Side-chain changes in a minibinder against RimI

The target is ribosomal protein S18 acetylase RimI from Enterobacterales.

Target sequence: MHTLRVERLSSITDTLATDLTRLLAELSPHAPTLSVEDFQRVFASDSVHLFVAWDDGVPAGMLTLVCATLLSGKKCMIEDVIVGSEFRRRGIATALLRSALSFACIYAARYIELTSRSEREEAHALYHKFGFFERQTHVYRLTLLNKPLL

Starting binder sequence: SDEEAEKEAEDALFIVLIKLLMMAKNGKEISPEDAKKNIESLKKGEKIQLEAAKNNPKAQKKIKEAYKILIEAVEDGGKDAKKYLEKYNELAKQ

All structures and outcomes described here come from computational predictions of the complex, not from measurements.

1. The first variant changes aspartate 11 to asparagine in the binder's first helix. The aspartate forms salt bridges with the target's Arg98 and Lys129 and rests against that lysine. With this change, the complex is predicted to be more stable, and the variant becomes the incumbent. Asn11 hydrogen bonds to Arg98, while the salt bridges disappear and binder Phe14 loses contact with target Phe130. These contacts don't readily explain the gain, though a neutral amide may cost less to shield from water than a carboxylate.

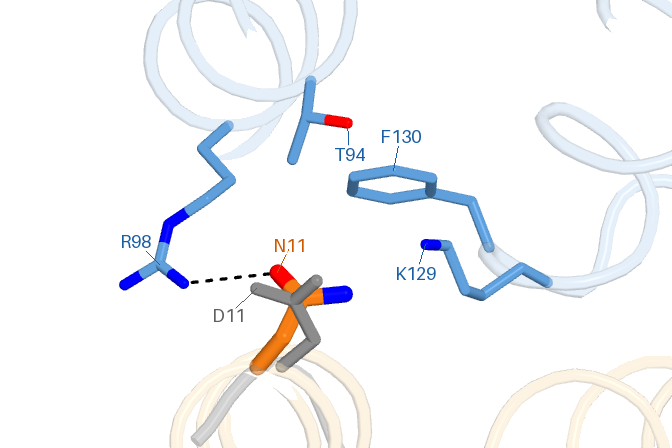
Aspartate 11 to asparagine, with the old side chain in gray, the new one in orange, and target Thr94, Arg98, Lys129 and Phe130 in blue. In every panel, a dashed line is a polar contact in that particular model; only those that persist from model to model count as bonds in the text.

2. Next comes lysine 19 to glutamine, also in the first helix, where the lysine only grazes target Phe130 and Gly131. This is modelled as an affinity-enhancing change and is carried forward. Gln19 hydrogen bonds to the backbone of Phe130, binder Phe14 regains its contact with Phe130, and binder Asp34 meets target Phe133. The likely benefit is that a charge without a partner gives way to an amide that suits the target's backbone.

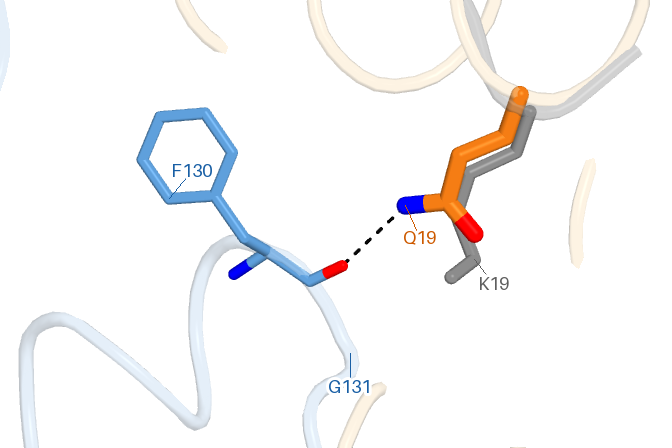
Lysine 19 to glutamine, beside target Phe130 and Gly131.

3. In the second helix, lysine 37 to alanine shortens a side chain that lies against target Phe133. Following this change, the complex shows essentially unchanged predicted binding, so the incumbent stays. Ala37 still touches Phe133, and binder Met22 picks up target Ala109. The part of the side chain nearest the backbone may be all that the ring needs.

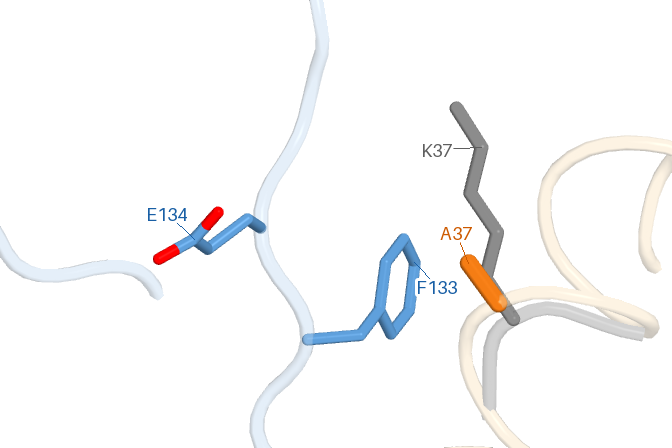
Lysine 37 to alanine, near target Phe133 and Glu134.

4. Asparagine 26 to serine alters a residue late in the first helix that leans on target Arg110. The model suggests that this has little effect on recognition of the target, and the incumbent is retained. Ser26 has no consistent partner on the target, which implies that the asparagine's contact contributes little.

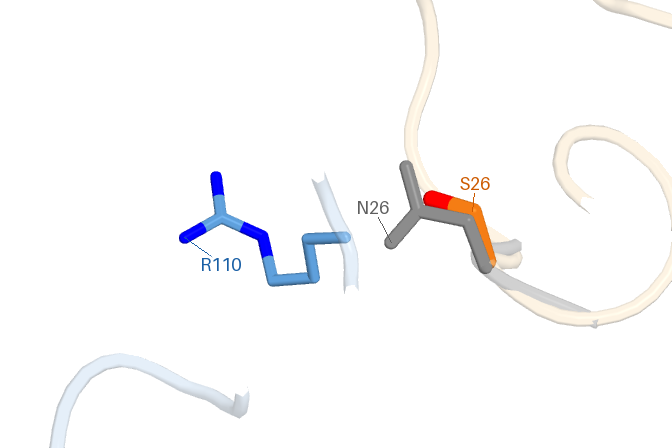
Asparagine 26 to serine, with target Arg110.

5. Isoleucine 15 to leucine rearranges a side chain in the middle of the first helix that sits against target Lys129 and Phe130. If the binder acquires this change, the complex is expected to be far less stable, so Ile15 stays. Leu15 keeps Phe130 but not Lys129, and binder Phe14 also comes away from Phe130. The two residues are alike in size and hydrophobicity, so shape is the probable cause: isoleucine branches closer to the backbone and seems to fill this space better.

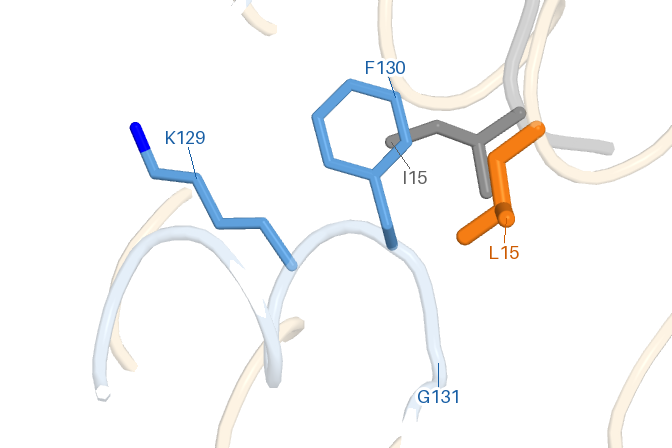
Isoleucine 15 to leucine, alongside target Lys129, Phe130 and Gly131.

6. This variant changes serine 41 to histidine in the second helix. The serine hydrogen bonds to target His128 and the backbone of Phe132, and nestles against Gly131 and Phe133. The change is predicted to be strongly affinity-reducing and is dropped. His41 finds no lasting contact, and the binder shifts, bringing its Lys82 onto target Ile106 and its Leu85 onto target Ser102 and Cys105. Binder Phe14 leaves Phe130, while binder Gln19 and Lys25 lose their hydrogen bonds to the target's backbone. Most likely the ring cannot fit where the small hydroxyl sits.

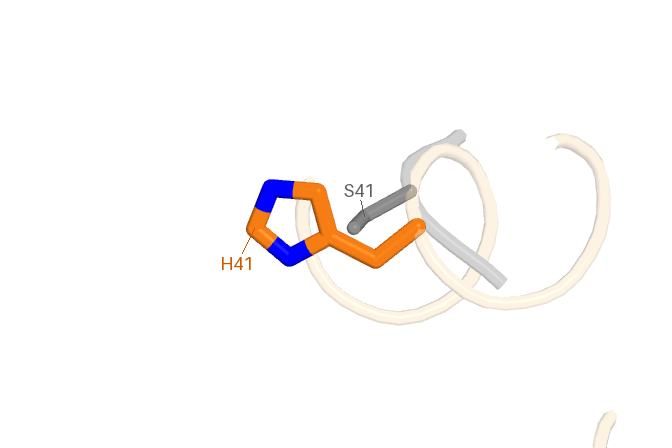
Serine 41 to histidine, with the previous binder overlaid on the variant's pose.

7. One turn along the second helix is glycine 45 to lysine, at a position in faint contact with target His128 and Lys129. After this change, the computed complex shows severely impaired binding, and the incumbent stands. Lys45 has no settled partner, and the binder moves: its Phe14 trades target Phe130 for Leu101, its Lys25 and Lys82 meet target Ile106, and its Gln19 and Lys25 give up their bonds to the target's backbone. Glycine probably permits a close approach that lysine blocks, and repulsion from Lys129 may add to the cost.

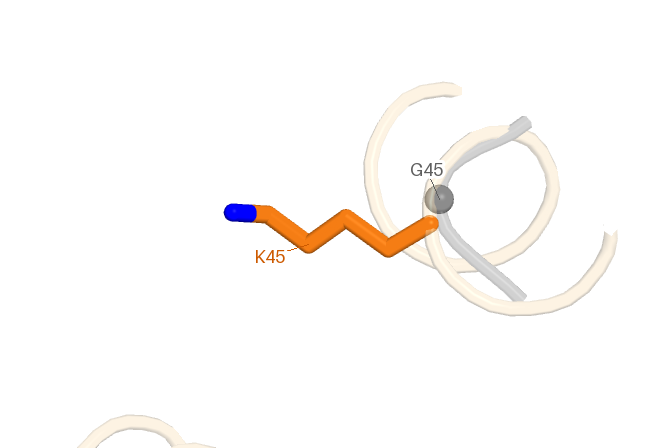
Glycine 45 to lysine, with the previous binder superimposed on the variant's pose.

8. Lysine 28 to asparagine falls in the loop after the first helix, where the lysine touches target Arg110 and puts like charges close together. The model suggests that recognition of the target is about the same, so the change is not adopted. Asn28 only brushes Arg110. Relief of repulsion may offset the lost packing, or neither may matter much here.

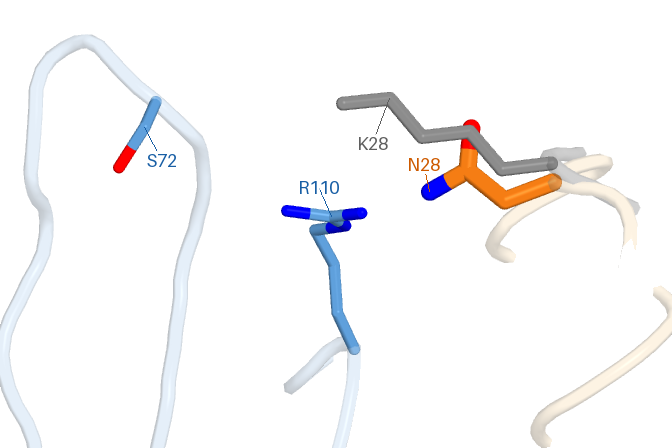
Lysine 28 to asparagine, near target Ser72 and Arg110.

9. Asparagine 38 to glutamine lengthens a second-helix residue that rests on target Phe133. With glutamine in place, the complex is predicted to be more stable, and this variant is the new incumbent. Gln38 rests on the same ring, so the contacts alone don't account for the gain. The extra methylene may let it cover the aromatic surface more comfortably.

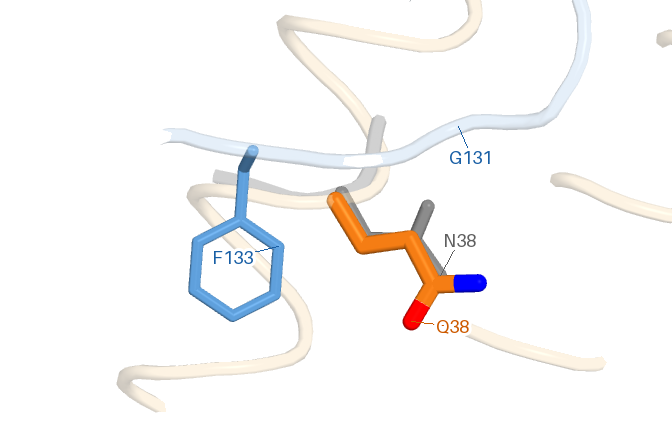
Asparagine 38 to glutamine, beside target Gly131 and Phe133.

10. Lysine 37 to tyrosine puts an aromatic ring where the lysine meets target Phe133. This is computed to be a roughly affinity-neutral change, and Lys37 remains. Tyr37 touches Phe133 and also reaches target Gln136. Since alanine fares similarly, side-chain size seems to count for little at this position.

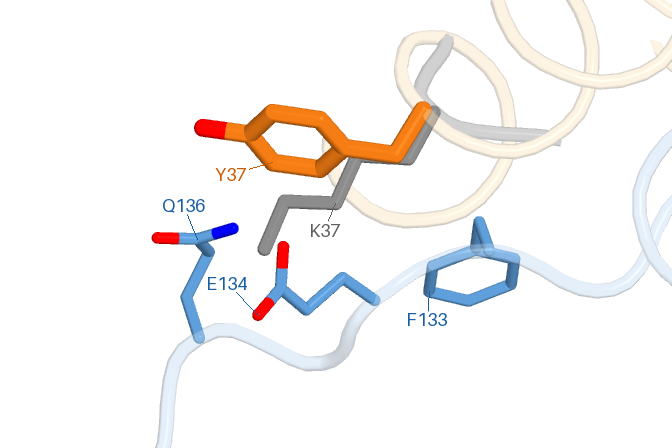
Lysine 37 to tyrosine, with target Phe133, Glu134 and Gln136.

11. Glycine 45 to serine adds a small polar side chain where the second helix skims target His128 and Lys129. Following this change, the complex shows impaired predicted binding, so glycine is kept. Ser45 lies against Lys129 and hydrogen bonds to its backbone, and binder Phe14, Ser41 and Ile48 gain contacts with target Leu101, Gly131 and His128, respectively. However, binder Ile15 loses Lys129, binder Ile18 loses target Ser102, and the bond from binder Gln19 to target Phe130 breaks. Taken with the lysine result, this suggests that even modest bulk here disturbs the seating of the first helix.

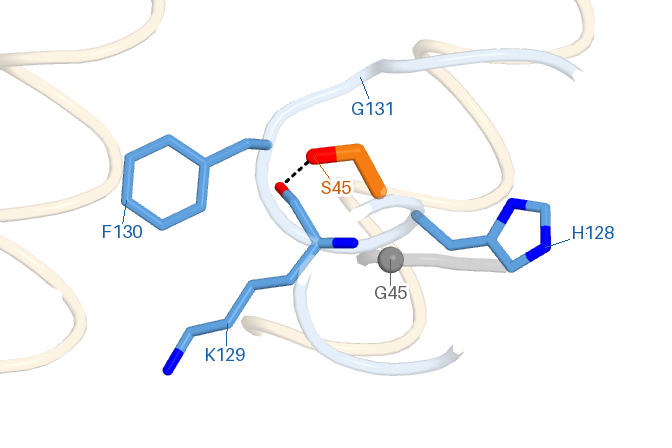
Glycine 45 to serine, alongside target His128, Lys129, Phe130 and Gly131.

12. Lysine 37 to alanine returns, now with Gln38 as its neighbour and the lysine still against target Phe133. The model suggests no real effect on recognition, and the incumbent is unchanged. Ala37 again keeps the contact with the ring, supporting the idea that the lysine's length and charge are dispensable.

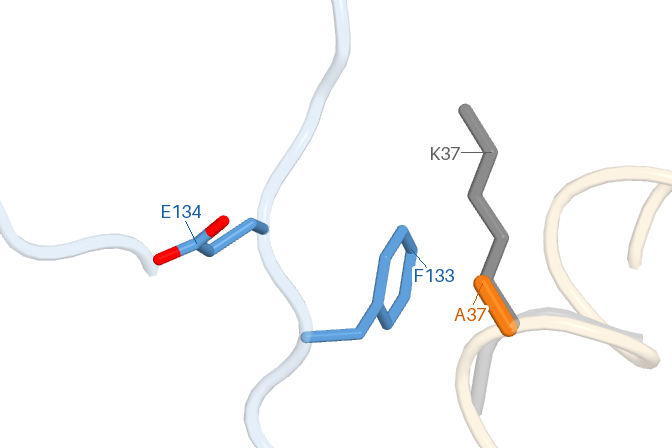
Lysine 37 to alanine, shown with target Phe133 and Glu134.

13. Phenylalanine 14 to serine replaces a first-helix ring that lies against target Arg98 and Phe130. Assuming the binder takes this change, the complex is expected to be less stable, so Phe14 stays. Ser14 touches and hydrogen bonds to Arg98 but does not reach Phe130. Binder Glu10 loses its salt bridge to Arg98, binder Asn11 its hydrogen bond there, and binder Ile18 its contact with target Cys105, although binder Gln38 gains target Gly131. The ring probably supplies nonpolar surface and helps hold the arginine near its polar partners.

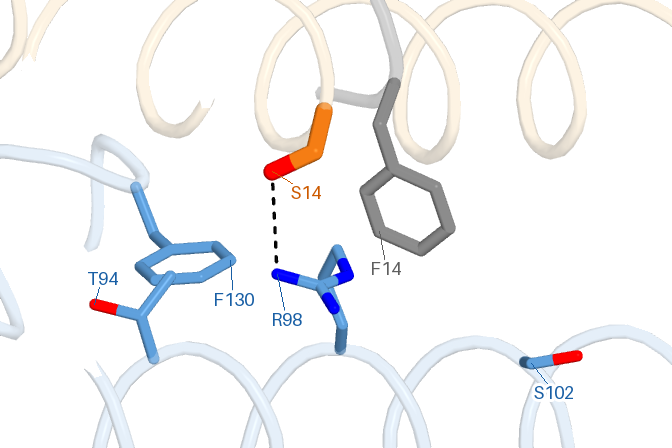
Phenylalanine 14 to serine, near target Thr94, Arg98, Ser102 and Phe130.

14. In the third helix, tyrosine 67 to arginine swaps a residue that hydrogen bonds to the backbone of target Lys129. The change is predicted to be about affinity-neutral and is not carried forward. Arg67 bonds to the same backbone, while binder Phe14 and Ile15 lose target Phe130 and Lys129, respectively. Another long hydrogen-bond donor can apparently stand in, though it is unclear why the lost packing costs so little.

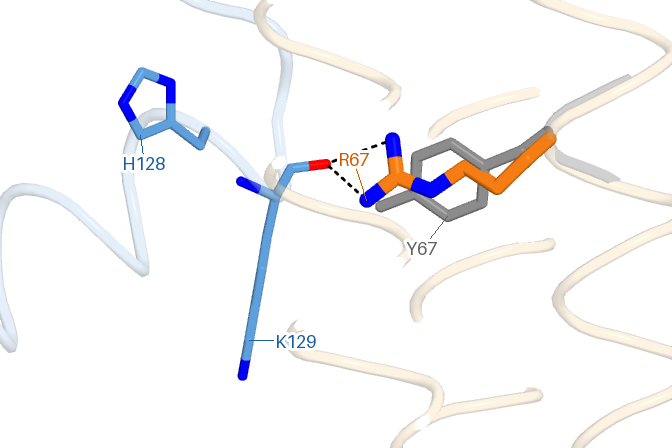
Tyrosine 67 to arginine, beside target His128 and Lys129.

15. Lysine 44 to arginine exchanges basic residues in the second helix, where the lysine leans on target His128. After this change, modelled binding is much as before, and the incumbent stays. Arg44 leans on His128 too, presumably because either long side chain offers a similar surface.

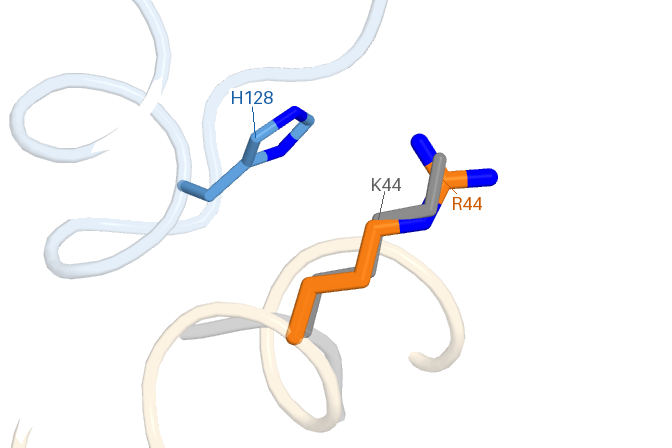
Lysine 44 to arginine, with target His128.

The best design overall combines aspartate 11 to asparagine, lysine 19 to glutamine and asparagine 38 to glutamine. It is predicted to bind far better than the starting design, and its interface is modelled with confidence.

Final binder sequence: SDEEAEKEAENALFIVLIQLLMMAKNGKEISPEDAKKQIESLKKGEKIQLEAAKNNPKAQKKIKEAYKILIEAVEDGGKDAKKYLEKYNELAKQ

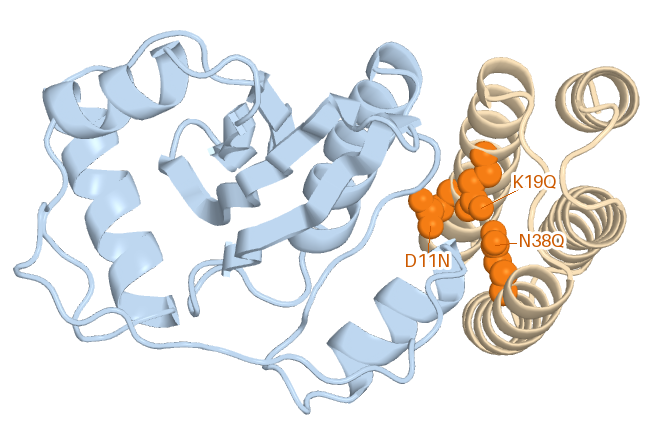
The whole final complex, with the target in pale blue, the binder in pale orange, and side chains that differ from the start as orange spheres.

Against RimI, the predictions favor a binder that fits closely over the target helix bearing Arg98 and Cys105 and the stretch from His128 to Phe133. On the binder's first helix, they favor an aromatic ring at 14 and isoleucine at 15, both against target Phe130. Neutral amides are preferred to the original charges on either side, with Asn11 bonding to target Arg98 and Gln19 to the backbone of Phe130. On the second helix, they favor glutamine at 38 against target Phe133, a small hydrogen-bonding serine at 41, and glycine at 45.

Binder positions 26, 28, 37, 44 and 67 tolerate the replacements tried, without predicted gain. The changes to avoid are bulk at 41, a side chain at 45, leucine at 15 and a small polar residue at 14. In these models, an added contact does not make up for disturbing how the helices sit on the target.